# Editing a minibinder against adenylyl-sulfate kinase

The target was adenylyl-sulfate kinase from Desulfovibrionales: MSKNPSLSAGRAVWFTGLPGSGKSSISKKVYKRLKEKGAGAVYLQMDERRKVYFPNPAYTPEERKQAYTLFAREGAELAGQGKFVIMDGTAPLKKMRDEARMLINNFAEIHIACSLETAMEREGNRPEGLVMADLYAKALERQKTGKEFPGLGQVIGVDLPFEQDPDAELTIENDDLSLDQAVNKAMNFIASSN

The starting design was a minibinder of 92 residues: MEYSKRFDRFSPEEQAEMMADIEAADAIREIFRQAFIMSGGDPDDFASAAGALPYVISGDPTEEEEEQFGPFVRQLKANPDFFAFLKKLQSQ

Backbone model:
Amino acid sequence: MSKNPSLSAGRAVWFTGLPGSGKSSISKKVYKRLKEKGAGAVYLQMDERRKVYFPNPAYTPEERKQAYTLFAREGAELAGQGKFVIMDGTAPLKKMRDEARMLINNFAEIHIACSLETAMEREGNRPEGLVMADLYAKALERQKTGKEFPGLGQVIGVDLPFEQDPDAELTIENDDLSLDQAVNKAMNFIASSN
Amino acid sequence: MEYSKRFDRFSPEEQAEMMADIEAADAIREIFRQAFIMSGGDPDDFASAAGALPYVISGDPTEEEEEQFGPFVRQLKANPDFFAFLKKLQSQ
């Protein structure tokens, strides 16, 4: 059976967190485990979806908000088809996650929390993370010294906080967990929450 | 549109703003869905199939991605509503 028999509608779980928090590694492995269990899982990653929504991005705050609304709506469509949707995206504004909550009845946020220091270290140790690691470093230097970096906008996690939702269904503190430990915490939550 | 049981936690102002955002997103998604259908795509596959589309759009697709999604991307690029829509979004 490809779905939980006690759930007649689909479900969505949104893994949120800063770039470098581990959210994508965790969410992808959770997705793979759910597929192996026959859960009818689909994986929806914001960075990939944003390229479809805005092939020539302007990277404005309004474009980002629209991209996250499209992401939430796409997740809701998949959940409405009975799929188990694993959503992966930073989603720094609570409103972005609230739009998904409004659209999807069986929705949960799993926030992957880590210190900025850990996020920076992880991004700096990955080729695909080096651009973000540089942005973190510049934003922190600006904050500490007042030095300007032309073209550097506000950096989430440094200049703009991640807006925590006190009603988030699970927060995983991921500074010191192995990938498997974090994945197991997410899987246990998913198994217990129907 | 049916909303979740969490809907009542939002103020009327928050509800109205989110509903307007969703309406705008639905218009955008309809453009993409029609392009997918016109390219021969099964409507039931749209959301699942779109994960590979960034690679075709970026100009660095695998042979498999190009074979599977190339026709859709060409139909999307040929749709004048798509370019008008993108221009409107990018000018905000």

The site lay mostly on the target's helices. The binder's opening loop and first helix ran along target residues K95 to N105, where M102 and L103 offered a hydrophobic patch among charged side chains. That helix continued past target L70, R73 and E77 to V52 and Y53. Nothing was measured experimentally: all structures and binding outcomes here are computational predictions.

Round 1. The edit D26Q replaced an aspartate in binder helix 1 that formed a salt bridge with target R73. Next to the starting design, the variant was predicted to bind the target worse, and it was set aside. It could not be placed reliably on the target. Glutamine can form hydrogen bonds but has no charge, so losing the attraction to R73 was the likely cost.

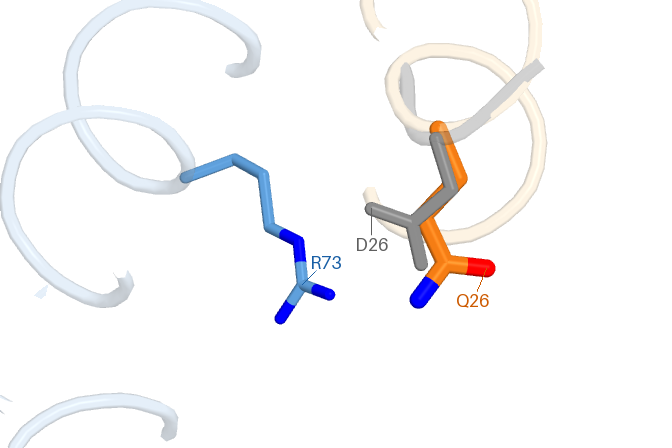
D26Q is shown beside target R73, with the old side chain in gray, the new one in orange and the target residue in blue. Here and below, any dashes link polar atoms that lie close in one sampled model; the discussion ignores those that don't recur across predictions.

Round 2. I22E changed a helix 1 isoleucine that rested against target M102 and L103. In comparison to the starting design, the binder carrying I22E showed a large loss of predicted affinity, and the edit was dropped. No dependable model of the complex emerged. Burying a carboxylate against hydrophobic side chains would probably strip it of water without supplying a partner.

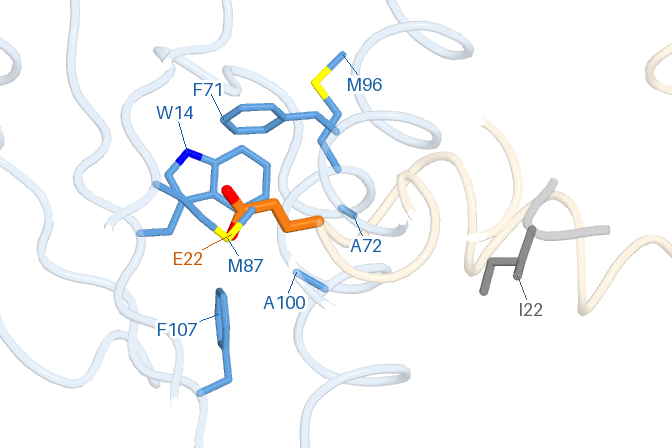
The I22E variant is laid onto the earlier design's pose, with target residues including F71, A72, M96 and A100.

Round 3. P54N replaced a helix 2 proline that only grazed target E48 and V52. By the model's reckoning, the variant was about as good a binder as the starting design, which was retained. The binder shifted, and its N54 just brushed target V52. Apparently one marginal contact had been exchanged for another.

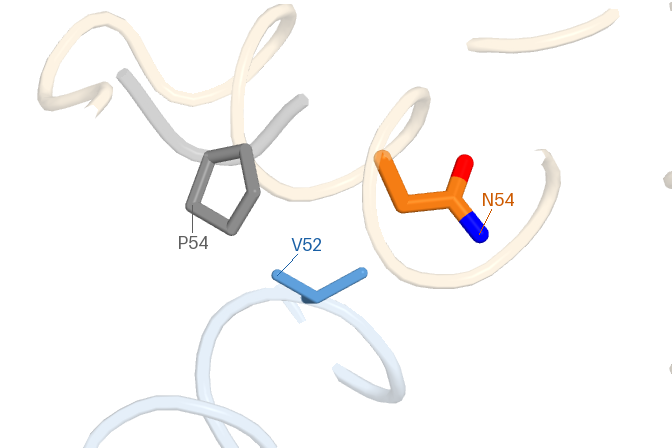
P54N is shown near target V52, with the old binder laid onto the new pose.

Round 4. P54V put valine in place of the same proline, at the fringe of target E48 and V52. Of the two, the starting design and the variant, the better predicted binder was the starting design, so proline stayed. The variant's placement was too uncertain to show why. Since asparagine had been tolerated, the trouble may have been valine's branching close to the backbone.

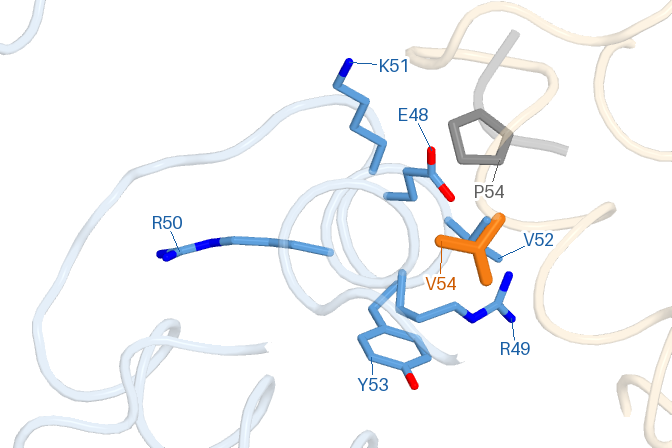
The P54V variant is laid onto the earlier design's pose, beside target residues E48 to Y53.

Round 5. E17Y replaced a helix 1 glutamate that lay against target K95 and formed a salt bridge with it. In predicted binding, E17Y against the starting design was roughly a tie, and the edit was not kept. Tyrosine still leaned on K95, without the salt bridge. A ring against the lysine's carbon chain may have made up for the missing charge pair.

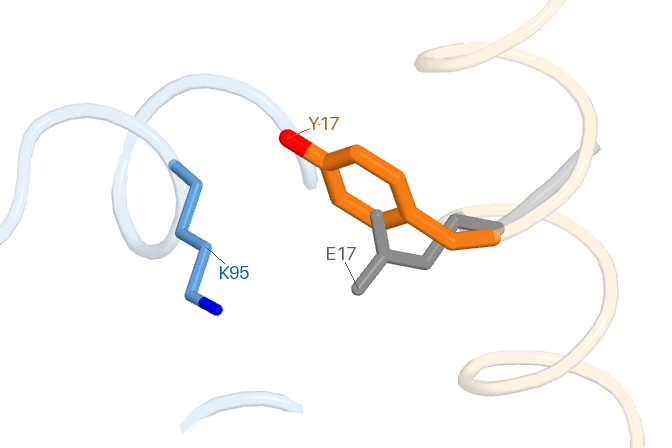
E17Y is shown beside target K95.

Round 6. F7W enlarged an aromatic residue in the binder's opening loop that touched target M102. Relative to the starting design, the edit made the modelled interaction neither clearly stronger nor weaker, and it was left out. Tryptophan met the same methionine, suggesting that the smaller ring already supplied the useful contact.

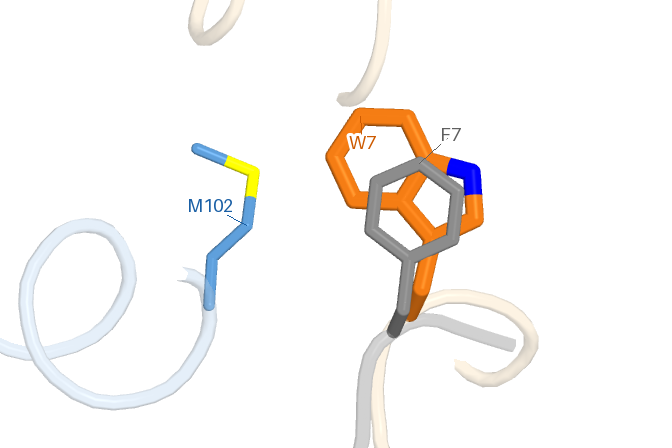
F7W is shown beside target M102.

Round 7. A47Q lengthened a helix 2 alanine that scarcely reached target L78. Next to the starting design, the variant was predicted to bind about equally well, so alanine stayed. The glutamine lay against target E77 and Q81 and hydrogen-bonded to the latter. Such a bond may have earned little, because both partners could also bond to water.

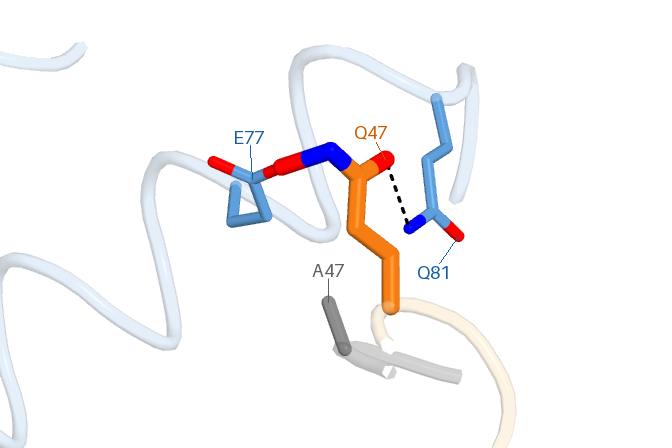
A47Q is shown with target E77 and Q81, with the old binder laid onto the new pose.

Round 8. Q68E added a negative charge in binder helix 3, where the glutamine had no lasting contact with the target. Compared with the starting design, the binder carrying Q68E showed a gain in predicted affinity and became the best design so far. The glutamate had no steady partner either. Elsewhere, the backbones of binder D44 and G51 gained hydrogen bonds to target Q81 and E74, respectively, while other contacts came and went. Local contacts did not explain the gain, though longer-range attraction to the target's basic residues may have contributed.

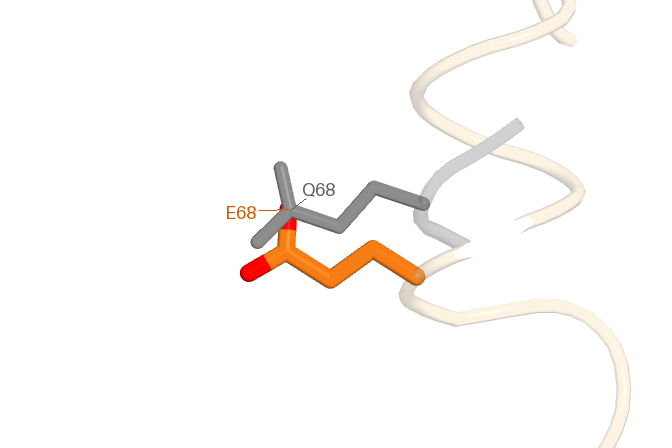
Q68E is shown with no target residue close enough to be drawn.

Round 9. F32E, made with Q68E in place, replaced a helix 1 phenylalanine that sat against target V52. The model judged the variant a weaker binder than the best design so far, and it was discarded. The glutamate formed a salt bridge with target R49, but the binder shifted and its R29 came near that same positive residue. The new pair probably could not repay this repulsion and the lost hydrophobic contact.

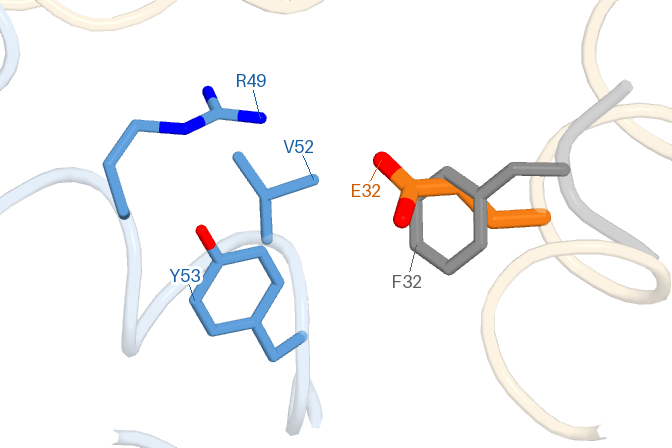
F32E is shown with target R49, V52 and Y53.

Round 10. Y3V shortened an opening-loop tyrosine that lay across target M102 and L103. Between the best design so far and the variant, neither was clearly the better predicted binder, and tyrosine was retained. Valine made no persistent contact, while binder R29 gained a salt bridge with target E74. Either the tyrosine had contributed little, or changes elsewhere offset its loss.

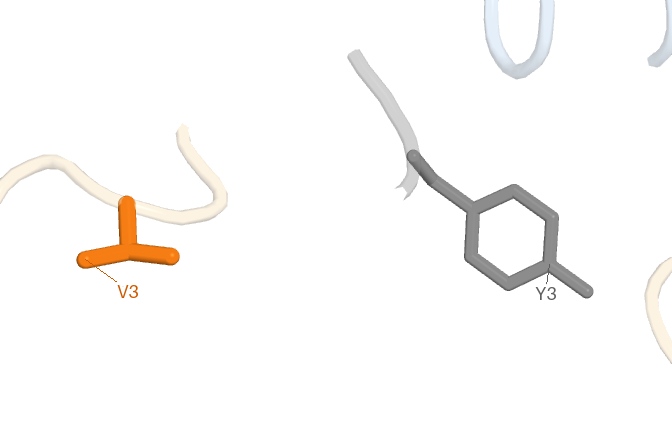
Y3V is shown with the old binder laid onto the new pose and no target residue near enough to draw.

Round 11. D21Y replaced a helix 1 aspartate that formed salt bridges with target K65 and K95 while lying against the like-charged target E99. In predicted binding, the advantage went to the best design so far by a wide margin, and the edit was rejected. The variant had no trustworthy bound arrangement. Losing the charge that paired with the lysines, while adding a bulky ring, probably outweighed any relief of repulsion from E99.

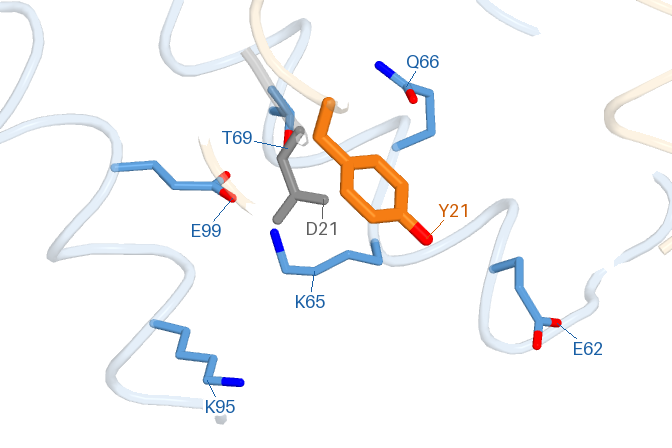
D21Y is shown among target residues including K65, T69, K95 and E99.

Round 12. F82V shrank a helix 4 phenylalanine that rested on target P55. Relative to the best design so far, the edit made the computed interaction weaker and was not carried forward. Valine kept no steady hold on the target, and binder F32 lost its contact with target V52. The large ring may have both reached the proline and helped to position other binder residues.

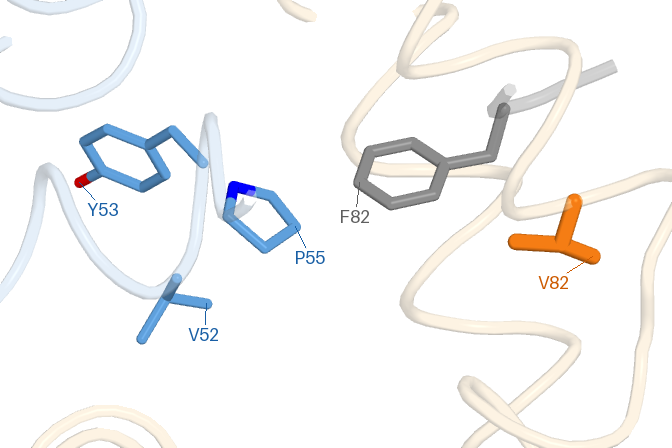
F82V is shown with target V52, Y53 and P55.

Round 13. R6N replaced an opening-loop arginine that formed a salt bridge with target E169 but also pressed against the positive target R101. Next to the best design so far, the variant was predicted to bind better, and R6N was kept alongside Q68E. Asparagine still touched R101 and hydrogen-bonded to the backbone of target R101, I104 and N105. Binder S4 and K5 also gained packing along this stretch. A short, neutral amide probably removed the repulsion and let the loop settle closer.

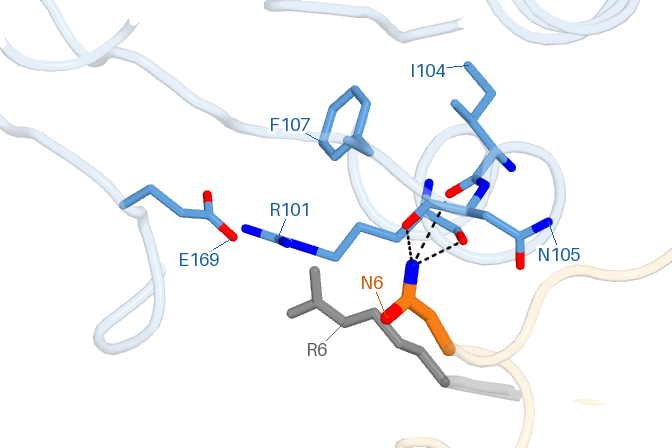
R6N is shown with target R101, I104, N105, F107 and E169.

Round 14. G51M and E65N were made together. Binder G51, in helix 2, had a backbone hydrogen bond to target E74, while binder E65, in a loop, had no regular partner. Of the two designs, the better predicted binder was the variant, which became the best design so far. Methionine nestled against target V42, L44 and L78, and its backbone bonded to target R49. Binder N65 made no steady contact, and binder R33 gained a salt bridge with target E77. Covering a hydrophobic patch was a plausible reason for the gain, but neither edit was tested alone.

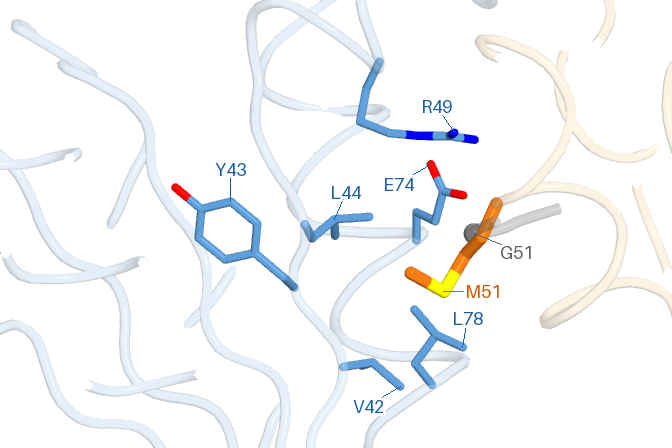
G51M is shown with target residues including V42, L44, R49, E74 and L78.

Round 15. F10Y and E17H were also paired. Binder F10, in the opening loop, lay against target D98, R101 and M102, and binder E17 held its salt bridge with target K95. In computed binding, the advantage went to the best design so far, and both edits were dropped. Tyrosine hydrogen-bonded to D98 but no longer rested on R101, while histidine hardly reached K95. Unlike the tyrosine of round 5, histidine gave up most of the packing along with the charge. That may have mattered, though the loss could not be assigned to either edit.

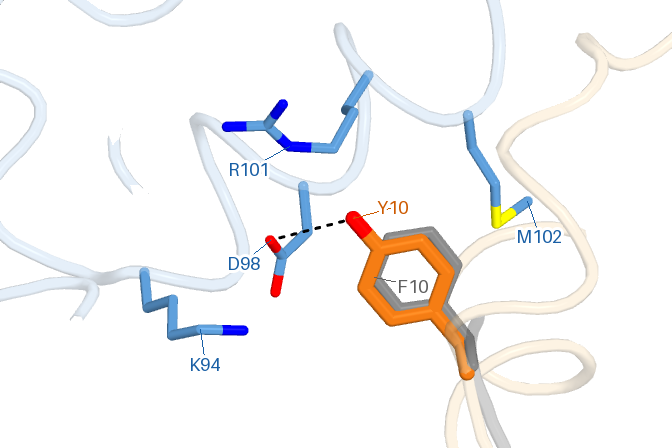
F10Y is shown with target K94, D98, R101 and M102.

Round 16. E67D shortened a helix 3 glutamate that had no sustained contact with the target. Relative to the best design so far, the edit made the predicted interaction stronger, and it was kept. Aspartate formed a salt bridge with target K35, while binder E64 and E68 gained packing against target Y31 and V42, respectively. Since the charge was unchanged, the shorter side chain probably presented it in a more useful place.

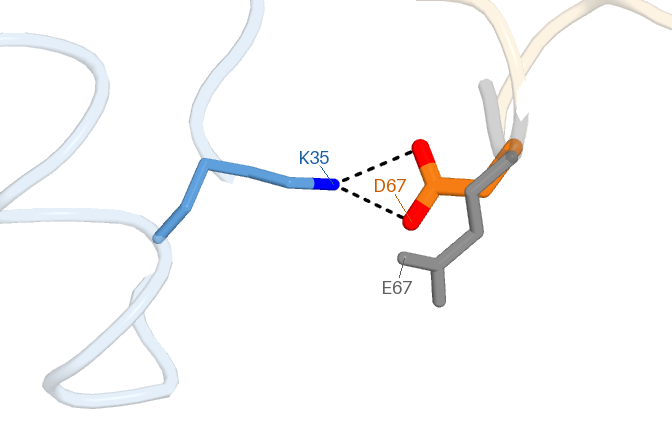
E67D is shown beside target K35.

The best design overall carried R6N, G51M, E65N, E67D and Q68E. It was predicted to bind far better than the start, and its interface was modelled with confidence. In that complex, binder N65 hydrogen-bonded to the backbone of target Y43, and binder E68 formed a salt bridge with target K83.

Its sequence was: MEYSKNFDRFSPEEQAEMMADIEAADAIREIFRQAFIMSGGDPDDFASAAMALPYVISGDPTEENEDEFGPFVRQLKANPDFFAFLKKLQSQ

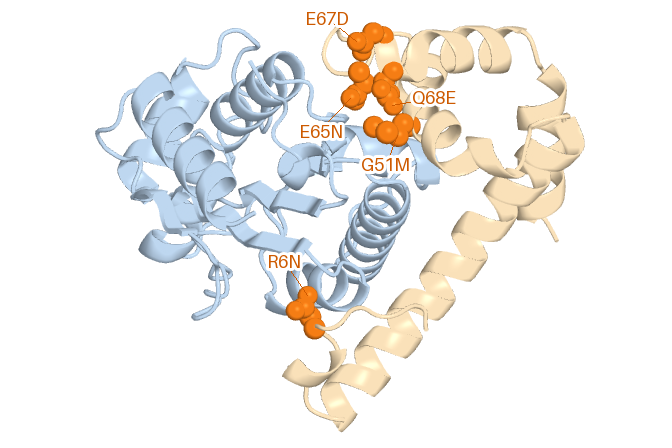
The whole final complex is shown with the target in pale blue, the binder in pale orange and the side chains that differ from the start as orange spheres.

For this target, the predictions favored a first helix that matched the surface patch by patch. It had a hydrophobic side chain at binder position 22 for target L103, an aromatic one at 32 for target V52 and Y53, and acids at 21 and 26 for target K95 and R73. In the opening loop, they favored a short, neutral hydrogen-bonding residue at 6, facing the target backbone from R101 to N105. Farther along, they favored methionine at 51 against target V42, L44 and L78, tested only together with asparagine at 65. They also favored aspartate at 67 and glutamate at 68, near target K35 and K83.

The predictions argued against putting acids at binder positions 22 and 32, replacing the acids at 21 and 26, using valine at 54 or 82, and combining F10Y with E17H. A larger ring at 7 or an added hydrogen bond at 47 brought no clear computed benefit.